# Substitutions in a minibinder against PCu(A)C

Let's begin with the surface that the binder covers. It is a patch of strands and loops on PCu(A)C, a copper chaperone from Bradyrhizobium, where alanines, prolines and leucines lie among charged and polar side chains. Our binder is a helical protein of 69 residues.

Here is the target: MKVSRHLVALLLFTGALQSLPLQAQEVKAGDLVISQAWSRAAPRGAELASSYVTIENKGTAPDRLIGGATDIAEKLQIQQSSMVGGGLTLNPVAGGVTISPGDKVVLAPHGIHLTLSNLKAKMKKGTAVPMTLEFEKAGKITVSFDVLGAASTGPVAPKASAADGSRMKK

And here is the starting binder: QDDAGLTPDEIRMEQVEYLVAYVGTAAFPPGHVPTEKDFLAFKRVLRKNGVDASDEMTRAGIPEFFSAV

A model of the two together, with the target as the first chain:
Amino acid sequence: MKVSRHLVALLLFTGALQSLPLQAQEVKAGDLVISQAWSRAAPRGAELASSYVTIENKGTAPDRLIGGATDIAEKLQIQQSSMVGGGLTLNPVAGGVTISPGDKVVLAPHGIHLTLSNLKAKMKKGTAVPMTLEFEKAGKITVSFDVLGAASTGPVAPKASAADGSRMKK
Amino acid sequence: QDDAGLTPDEIRMEQVEYLVAYVGTAAFPPGHVPTEKDFLAFKRVLRKNGVDASDEMTRAGIPEFFSAV
């Protein structure tokens, strides 16, 4: 299956916020704290997949997320999607994402996100995928991204009510 | 394979859910209520990507909520 590059990209699925982020992995990289790294599941052969992360700058100087890479895909890009005239447009974030001193930047489904192009393997729910993020100041930092459901809105998914509570699967 | 233990319909539904989530997240703000125009757009996306889905399967791939708080 192929997803056209001119096709639409992303819709946020809002889930219940019941679980604590106690399993949220924090990675410290100089003055940066990187957390809440996750991806939506994507089937084998998907041309596009989306990944998300939160970056806090606890330092006194700005830093900038300028790119990244992962072995599971041919390319990782920082993009923002918009709907223009009923068609989806994926726009590169020129110059990357600045994280000002004291700020926390959240890459999330309805905002700026990481786009993986041409997956080499399925993004399987319940697994973790290492990705290297490149920062202008902090350098290259490898972060583990938890793969969540295709409609997930974040790592705090309701474990008791999501799949089992609304419809019994038999 | 990665799809071991899935039926053809389950694989297809996985593809529908992926494409609808991908398209809808990019196209609409949180809280958007899907319309017939949106349903037709989702059908076009599925068709263009070679996913053979009935209208019922396509609608089931649209999440029951498009809201954020």

Every structure and every verdict on binding is computed rather than measured. Each trial alters the running best, the top-ranked binder so far, and is compared with it.

## Valine in place of Gly24

One would expect the variant with valine in place of Gly24 to bind more weakly than our starting design. The glycine, in helix 1, has no consistent contact with the target, yet with valine the binder cannot be placed reliably. Perhaps a branched side chain suits this part of the fold poorly, but the contacts don't tell us.

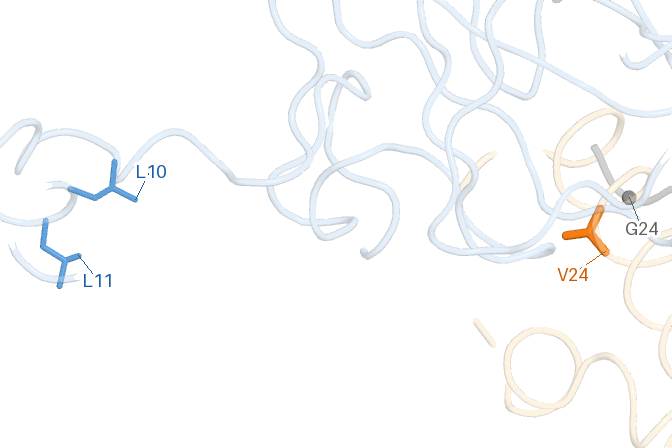
Valine in place of Gly24, with the old residue gray, the new one orange, and target Leu10 and Leu11 blue. In every panel, a dashed line is a polar contact in that particular model; the text goes by what most predictions agree on, which may be fewer bonds.

## Serine in place of Gln1, glutamate in place of Pro63

Next we evaluate serine in place of Gln1 together with glutamate in place of Pro63, and the pair greatly helps predicted binding. Binder position 1 only grazes target Arg44 before and after, and position 63, in helix 3, has no lasting contact either way. The binder does shift, however, and its Ala68 now rests against target Ala151.

Removing a proline may let the helix form more regularly, but we can't credit either substitution alone. Both are carried forward.

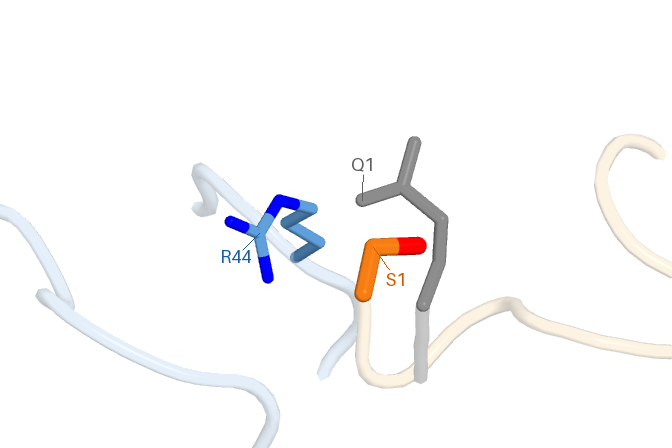
Serine in place of Gln1, with target Arg44.

## Asparagine in place of Ala21

For asparagine in place of Ala21, the predicted effect on binding is strongly unfavorable. The backbone of this helix 1 alanine hydrogen-bonds to target Arg40, while the variant has no dependable placement. A larger, polar side chain may not fit where the helix comes so close.

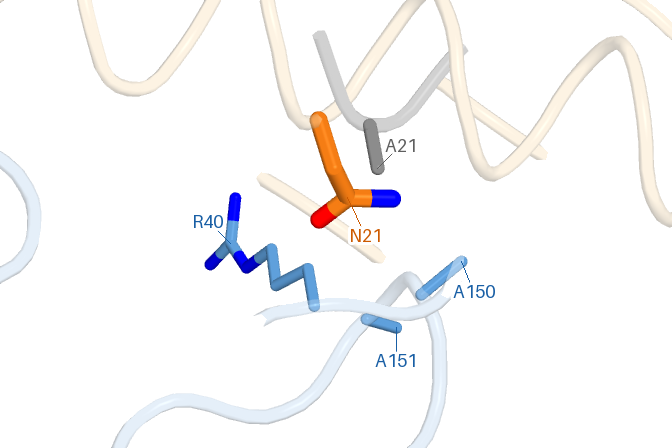
Asparagine in place of Ala21, with target Arg40, Ala150 and Ala151.

## Glutamate in place of Asp2

With glutamate in place of Asp2, the target is predicted to be bound less well than by the running best. From the binder's opening loop, the aspartate forms a salt bridge with target Arg44, lies against target Lys122 and hydrogen-bonds to that lysine's backbone. Glutamate keeps all but the hydrogen bond, which suggests that its extra carbon spoils the geometry.

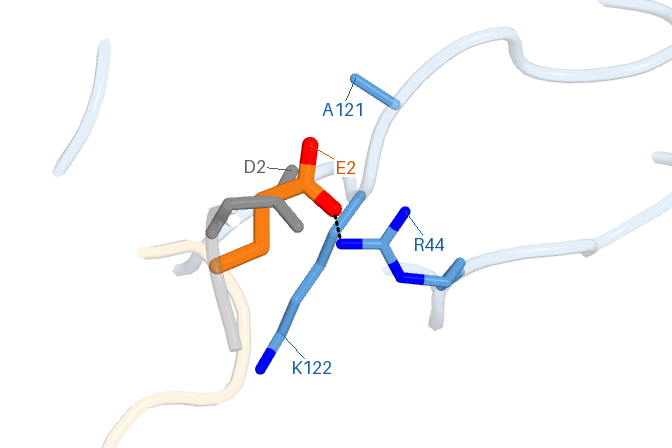
Glutamate in place of Asp2, with target Arg44, Ala121 and Lys122.

## Arginine in place of Asp3

One would expect arginine in place of Asp3 to weaken binding severely. This loop aspartate forms a salt bridge with target Lys122, and with arginine no convincing complex emerges. The likely reason is that we have turned an attraction into a repulsion.

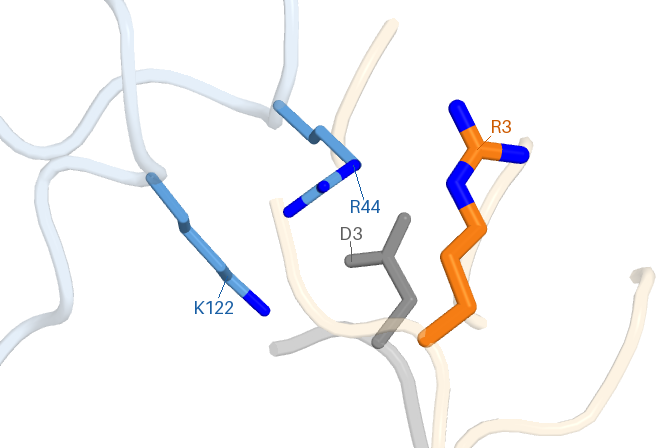
Arginine in place of Asp3, with the variant laid onto the earlier design's pose beside target Arg44 and Lys122.

## Asparagine in place of Asp2

Now we evaluate asparagine in place of Asp2, which badly hurts predicted binding. Asparagine has roughly aspartate's shape without its charge. It merely brushes target Arg44 and loses hold of target Lys122, and farther away, binder Tyr18 stops packing against target Leu48. The disturbance seems to spread beyond the loop.

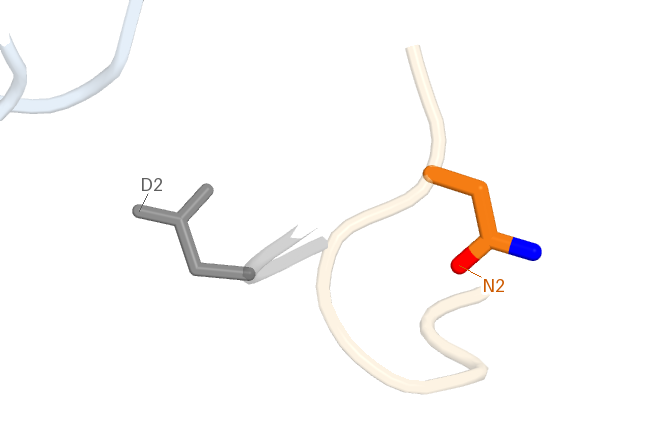
Asparagine in place of Asp2, with the old binder laid onto the new pose and no target residue close enough to draw.

## Phenylalanine in place of Ala41

For phenylalanine in place of the binder's Ala41, the computed effect on binding is favorable. Neither residue makes steady contact with the target from this spot in helix 2, so the interface offers no explanation. The ring might brace the binder's own fold, though that is a guess. Phe41 joins the running best.

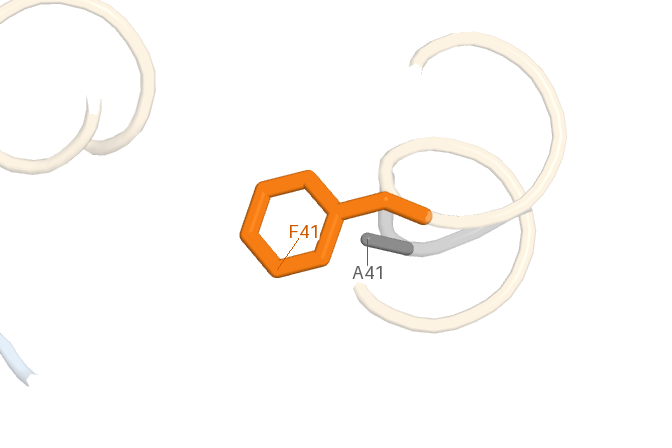
Phenylalanine in place of binder Ala41, with no target residue close enough to draw.

## Aspartate in place of Thr25, alanine in place of Pro30

With aspartate in place of Thr25 and alanine in place of Pro30, the target is expected to be held less well. The threonine, in helix 1, hydrogen-bonds to target Arg40 and nestles against target Pro109 and His110. Aspartate makes a salt bridge to that arginine and keeps a backbone hydrogen bond to the histidine, but gives up the packing.

In the binder's following loop, alanine touches the same histidine as the proline does. Lost packing may outweigh the new salt bridge, or the loop may slacken without proline. We can't separate the two.

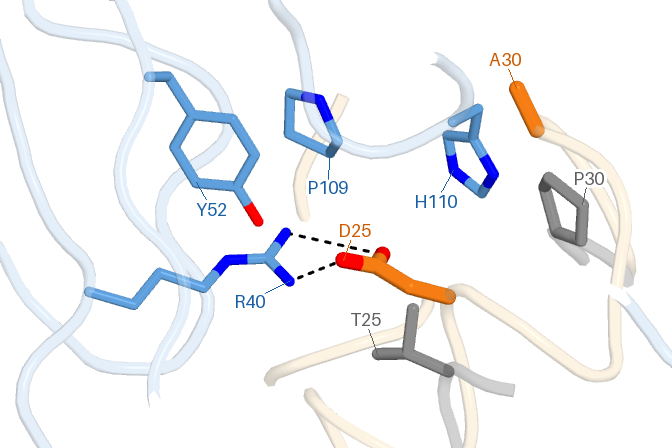
Aspartate in place of Thr25 and alanine in place of Pro30, with target Arg40, Tyr52, Pro109 and His110.

## Proline in place of Asp2

One would expect the variant with proline in place of Asp2 to bind more weakly. The salt bridge and hydrogen bond disappear, leaving glancing contact with target Lys122 and Lys124. Binder Glu64 and Ala68 also lose their packing against target Ala151.

Notice that proline, though also uncharged, costs less than asparagine, so charge alone can't explain this position. All three replacements lose the hydrogen bond to the target's backbone, which may be part of aspartate's advantage.

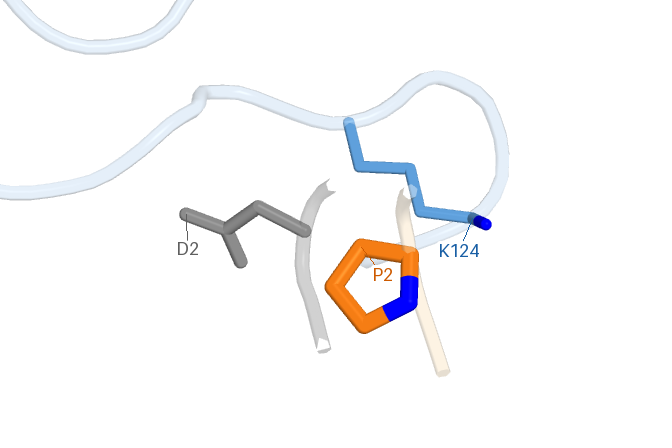
Proline in place of Asp2, with the old binder laid onto the new pose beside target Lys124.

## Valines in place of Gln15 and Phe65

We evaluate valines in place of both Gln15 and Phe65, and they hurt modelled binding a great deal. The glutamine in helix 1 leans on target Pro43, and the phenylalanine in helix 3 on target Ala151. The variant has no trustworthy pose. Valine is short and a poor helix former, so either site could be responsible.

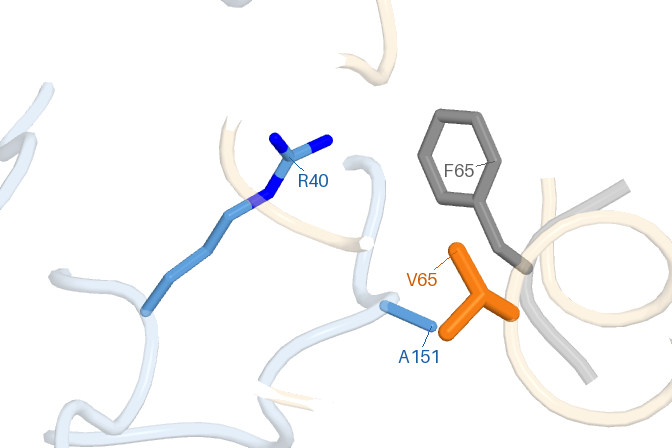
Valine in place of Phe65, with the variant laid onto the earlier design's pose beside target Arg40 and Ala151.

## Isoleucine in place of Tyr22, lysine in place of Ala27

For isoleucine in place of Tyr22 with lysine in place of Ala27, the predicted effect on binding is about nil. Both sit in helix 1. The tyrosine's packing against target Leu48 dwindles to a light touch, and the alanine's faint contact with target Met83 disappears. Those contacts look dispensable, unless the substitutions offset each other. We keep neither.

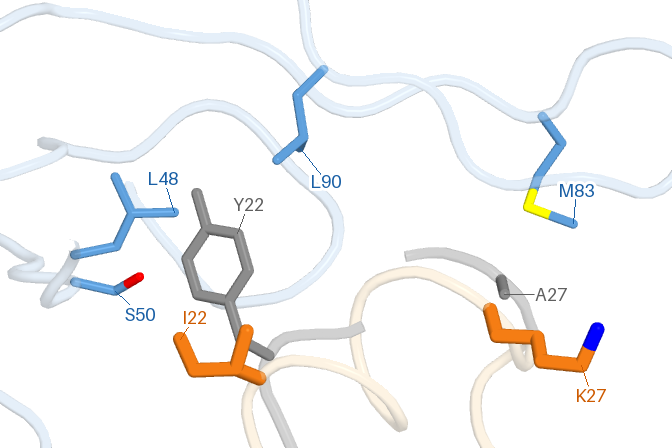
Isoleucine in place of Tyr22 and lysine in place of Ala27, with target Leu48, Ser50, Met83 and Leu90.

## Glutamine in place of Val69

With glutamine in place of Val69, the target is predicted to be bound better. At the binder's tail, valine hardly reaches target Thr153, whereas glutamine hydrogen-bonds to the backbone of target Ala151. Binder Glu64 and Ala68 stop packing against that alanine, so the new bond apparently more than repays the loss. Gln69 is carried forward.

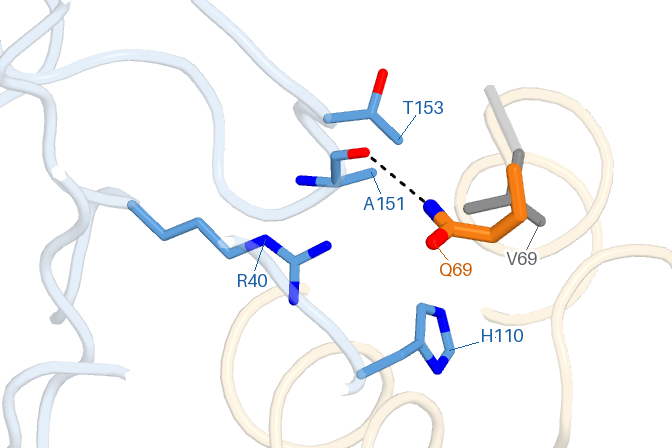
Glutamine in place of Val69, with target Arg40, His110, Ala151 and Thr153.

## Methionine in place of Tyr18

One would expect methionine in place of Tyr18 to loosen binding. This helix 1 tyrosine lies across target Ala42, Pro43, Ala46 and Leu48, and hydrogen-bonds to the leucine's backbone. Methionine, with no ring or hydroxyl, retains only the first two partners.

Elsewhere, binder Ala21 leaves target Ala150, while binder Ala27 and Ala68 settle against target Met83 and Ala151 respectively. Those gains seem too small to compensate.

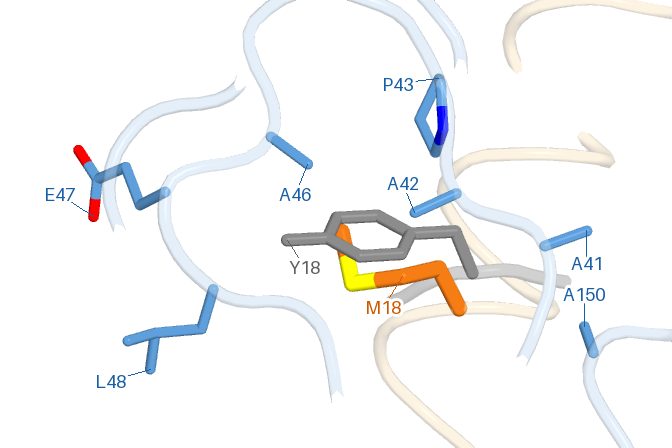
Methionine in place of Tyr18, with target residues including Ala42, Pro43, Ala46 and Leu48.

## Aspartate in place of Tyr18

We also evaluate aspartate in place of Tyr18, which sharply reduces predicted binding. Here we get no reliable complex at all. Methionine at least offers a nonpolar surface, whereas aspartate is short and charged, and probably costly to bury against this greasy patch.

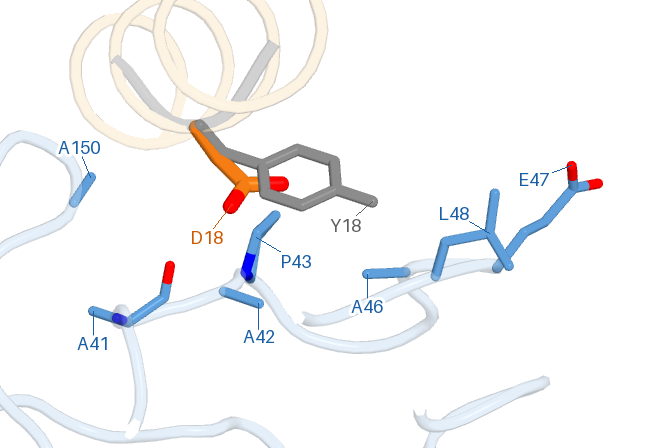
Aspartate in place of Tyr18, with the variant laid onto the earlier design's pose beside target residues including Ala42, Pro43, Ala46 and Leu48.

## Tyrosine in place of Phe28

For tyrosine in place of Phe28, the computed effect on binding is essentially neutral. This loop residue hydrogen-bonds to target His110 through its own backbone, which presumably explains why either ring serves. Binder Tyr22 and Ala27 pick up packing against target Leu88 and Met83 respectively, without clear benefit. Phe28 stays.

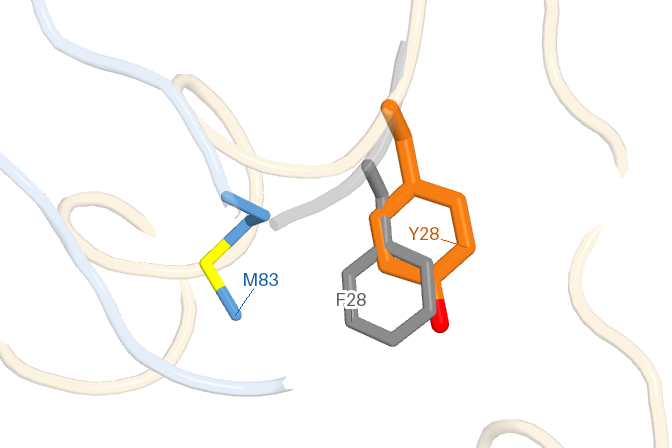
Tyrosine in place of Phe28, with target Met83.

## Valine in place of Glu14, aspartate in place of Glu64

With valine in place of Glu14 and aspartate in place of Glu64, the target is predicted to be bound far less well. Helix 1 loses its salt bridge to target Lys122, while either acid at position 64, in helix 3, just skims target Ala151.

Binder Gln15 and Tyr18 also lose their packing against target Pro43 and Leu48 respectively, although binder Gln69 gains a hydrogen bond to target Arg40. The missing salt bridge is the natural suspect, but neither substitution is tested alone.

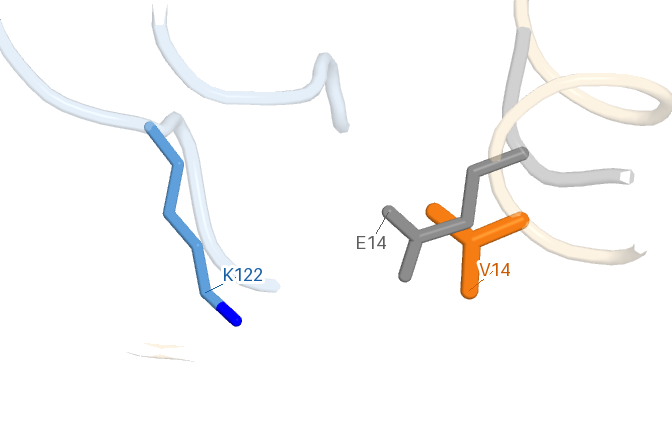
Valine in place of Glu14, with target Lys122.

## What this target wants from a binder

The best design overall carries Ser1, Phe41, Glu63 and Gln69. It ranks far above the start in predicted binding, and its interface is modelled with confidence.

Here is its sequence: SDDAGLTPDEIRMEQVEYLVAYVGTAAFPPGHVPTEKDFLFFKRVLRKNGVDASDEMTRAGIEEFFSAQ

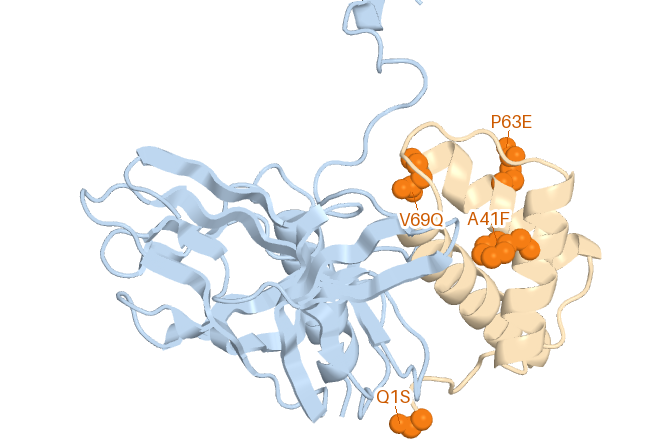
The whole final complex, with the target pale blue, the binder pale orange and the side chains that differ from the start as orange spheres.

So what do the predictions favor? Facing target Arg44 and Lys122, they favor acids: aspartates at binder positions 2 and 3, and probably glutamate at 14. Along helix 1, they favor tyrosine at 18, which both covers a nonpolar patch and hydrogen-bonds to its backbone, and a small residue at 21. Paired substitutions lend more tentative support to binder Gln15, Thr25, Pro30 and Phe65.

They also favor a terminal glutamine that reaches the backbone of target Ala151 and, for less visible reasons, binder Phe41 and the pairing of Ser1 with Glu63. Binder positions 22, 27 and 28 appear to allow some variation. The things to avoid are a positive charge at 3, a charged or less extensive side chain at 18, and added bulk at 21 or 24.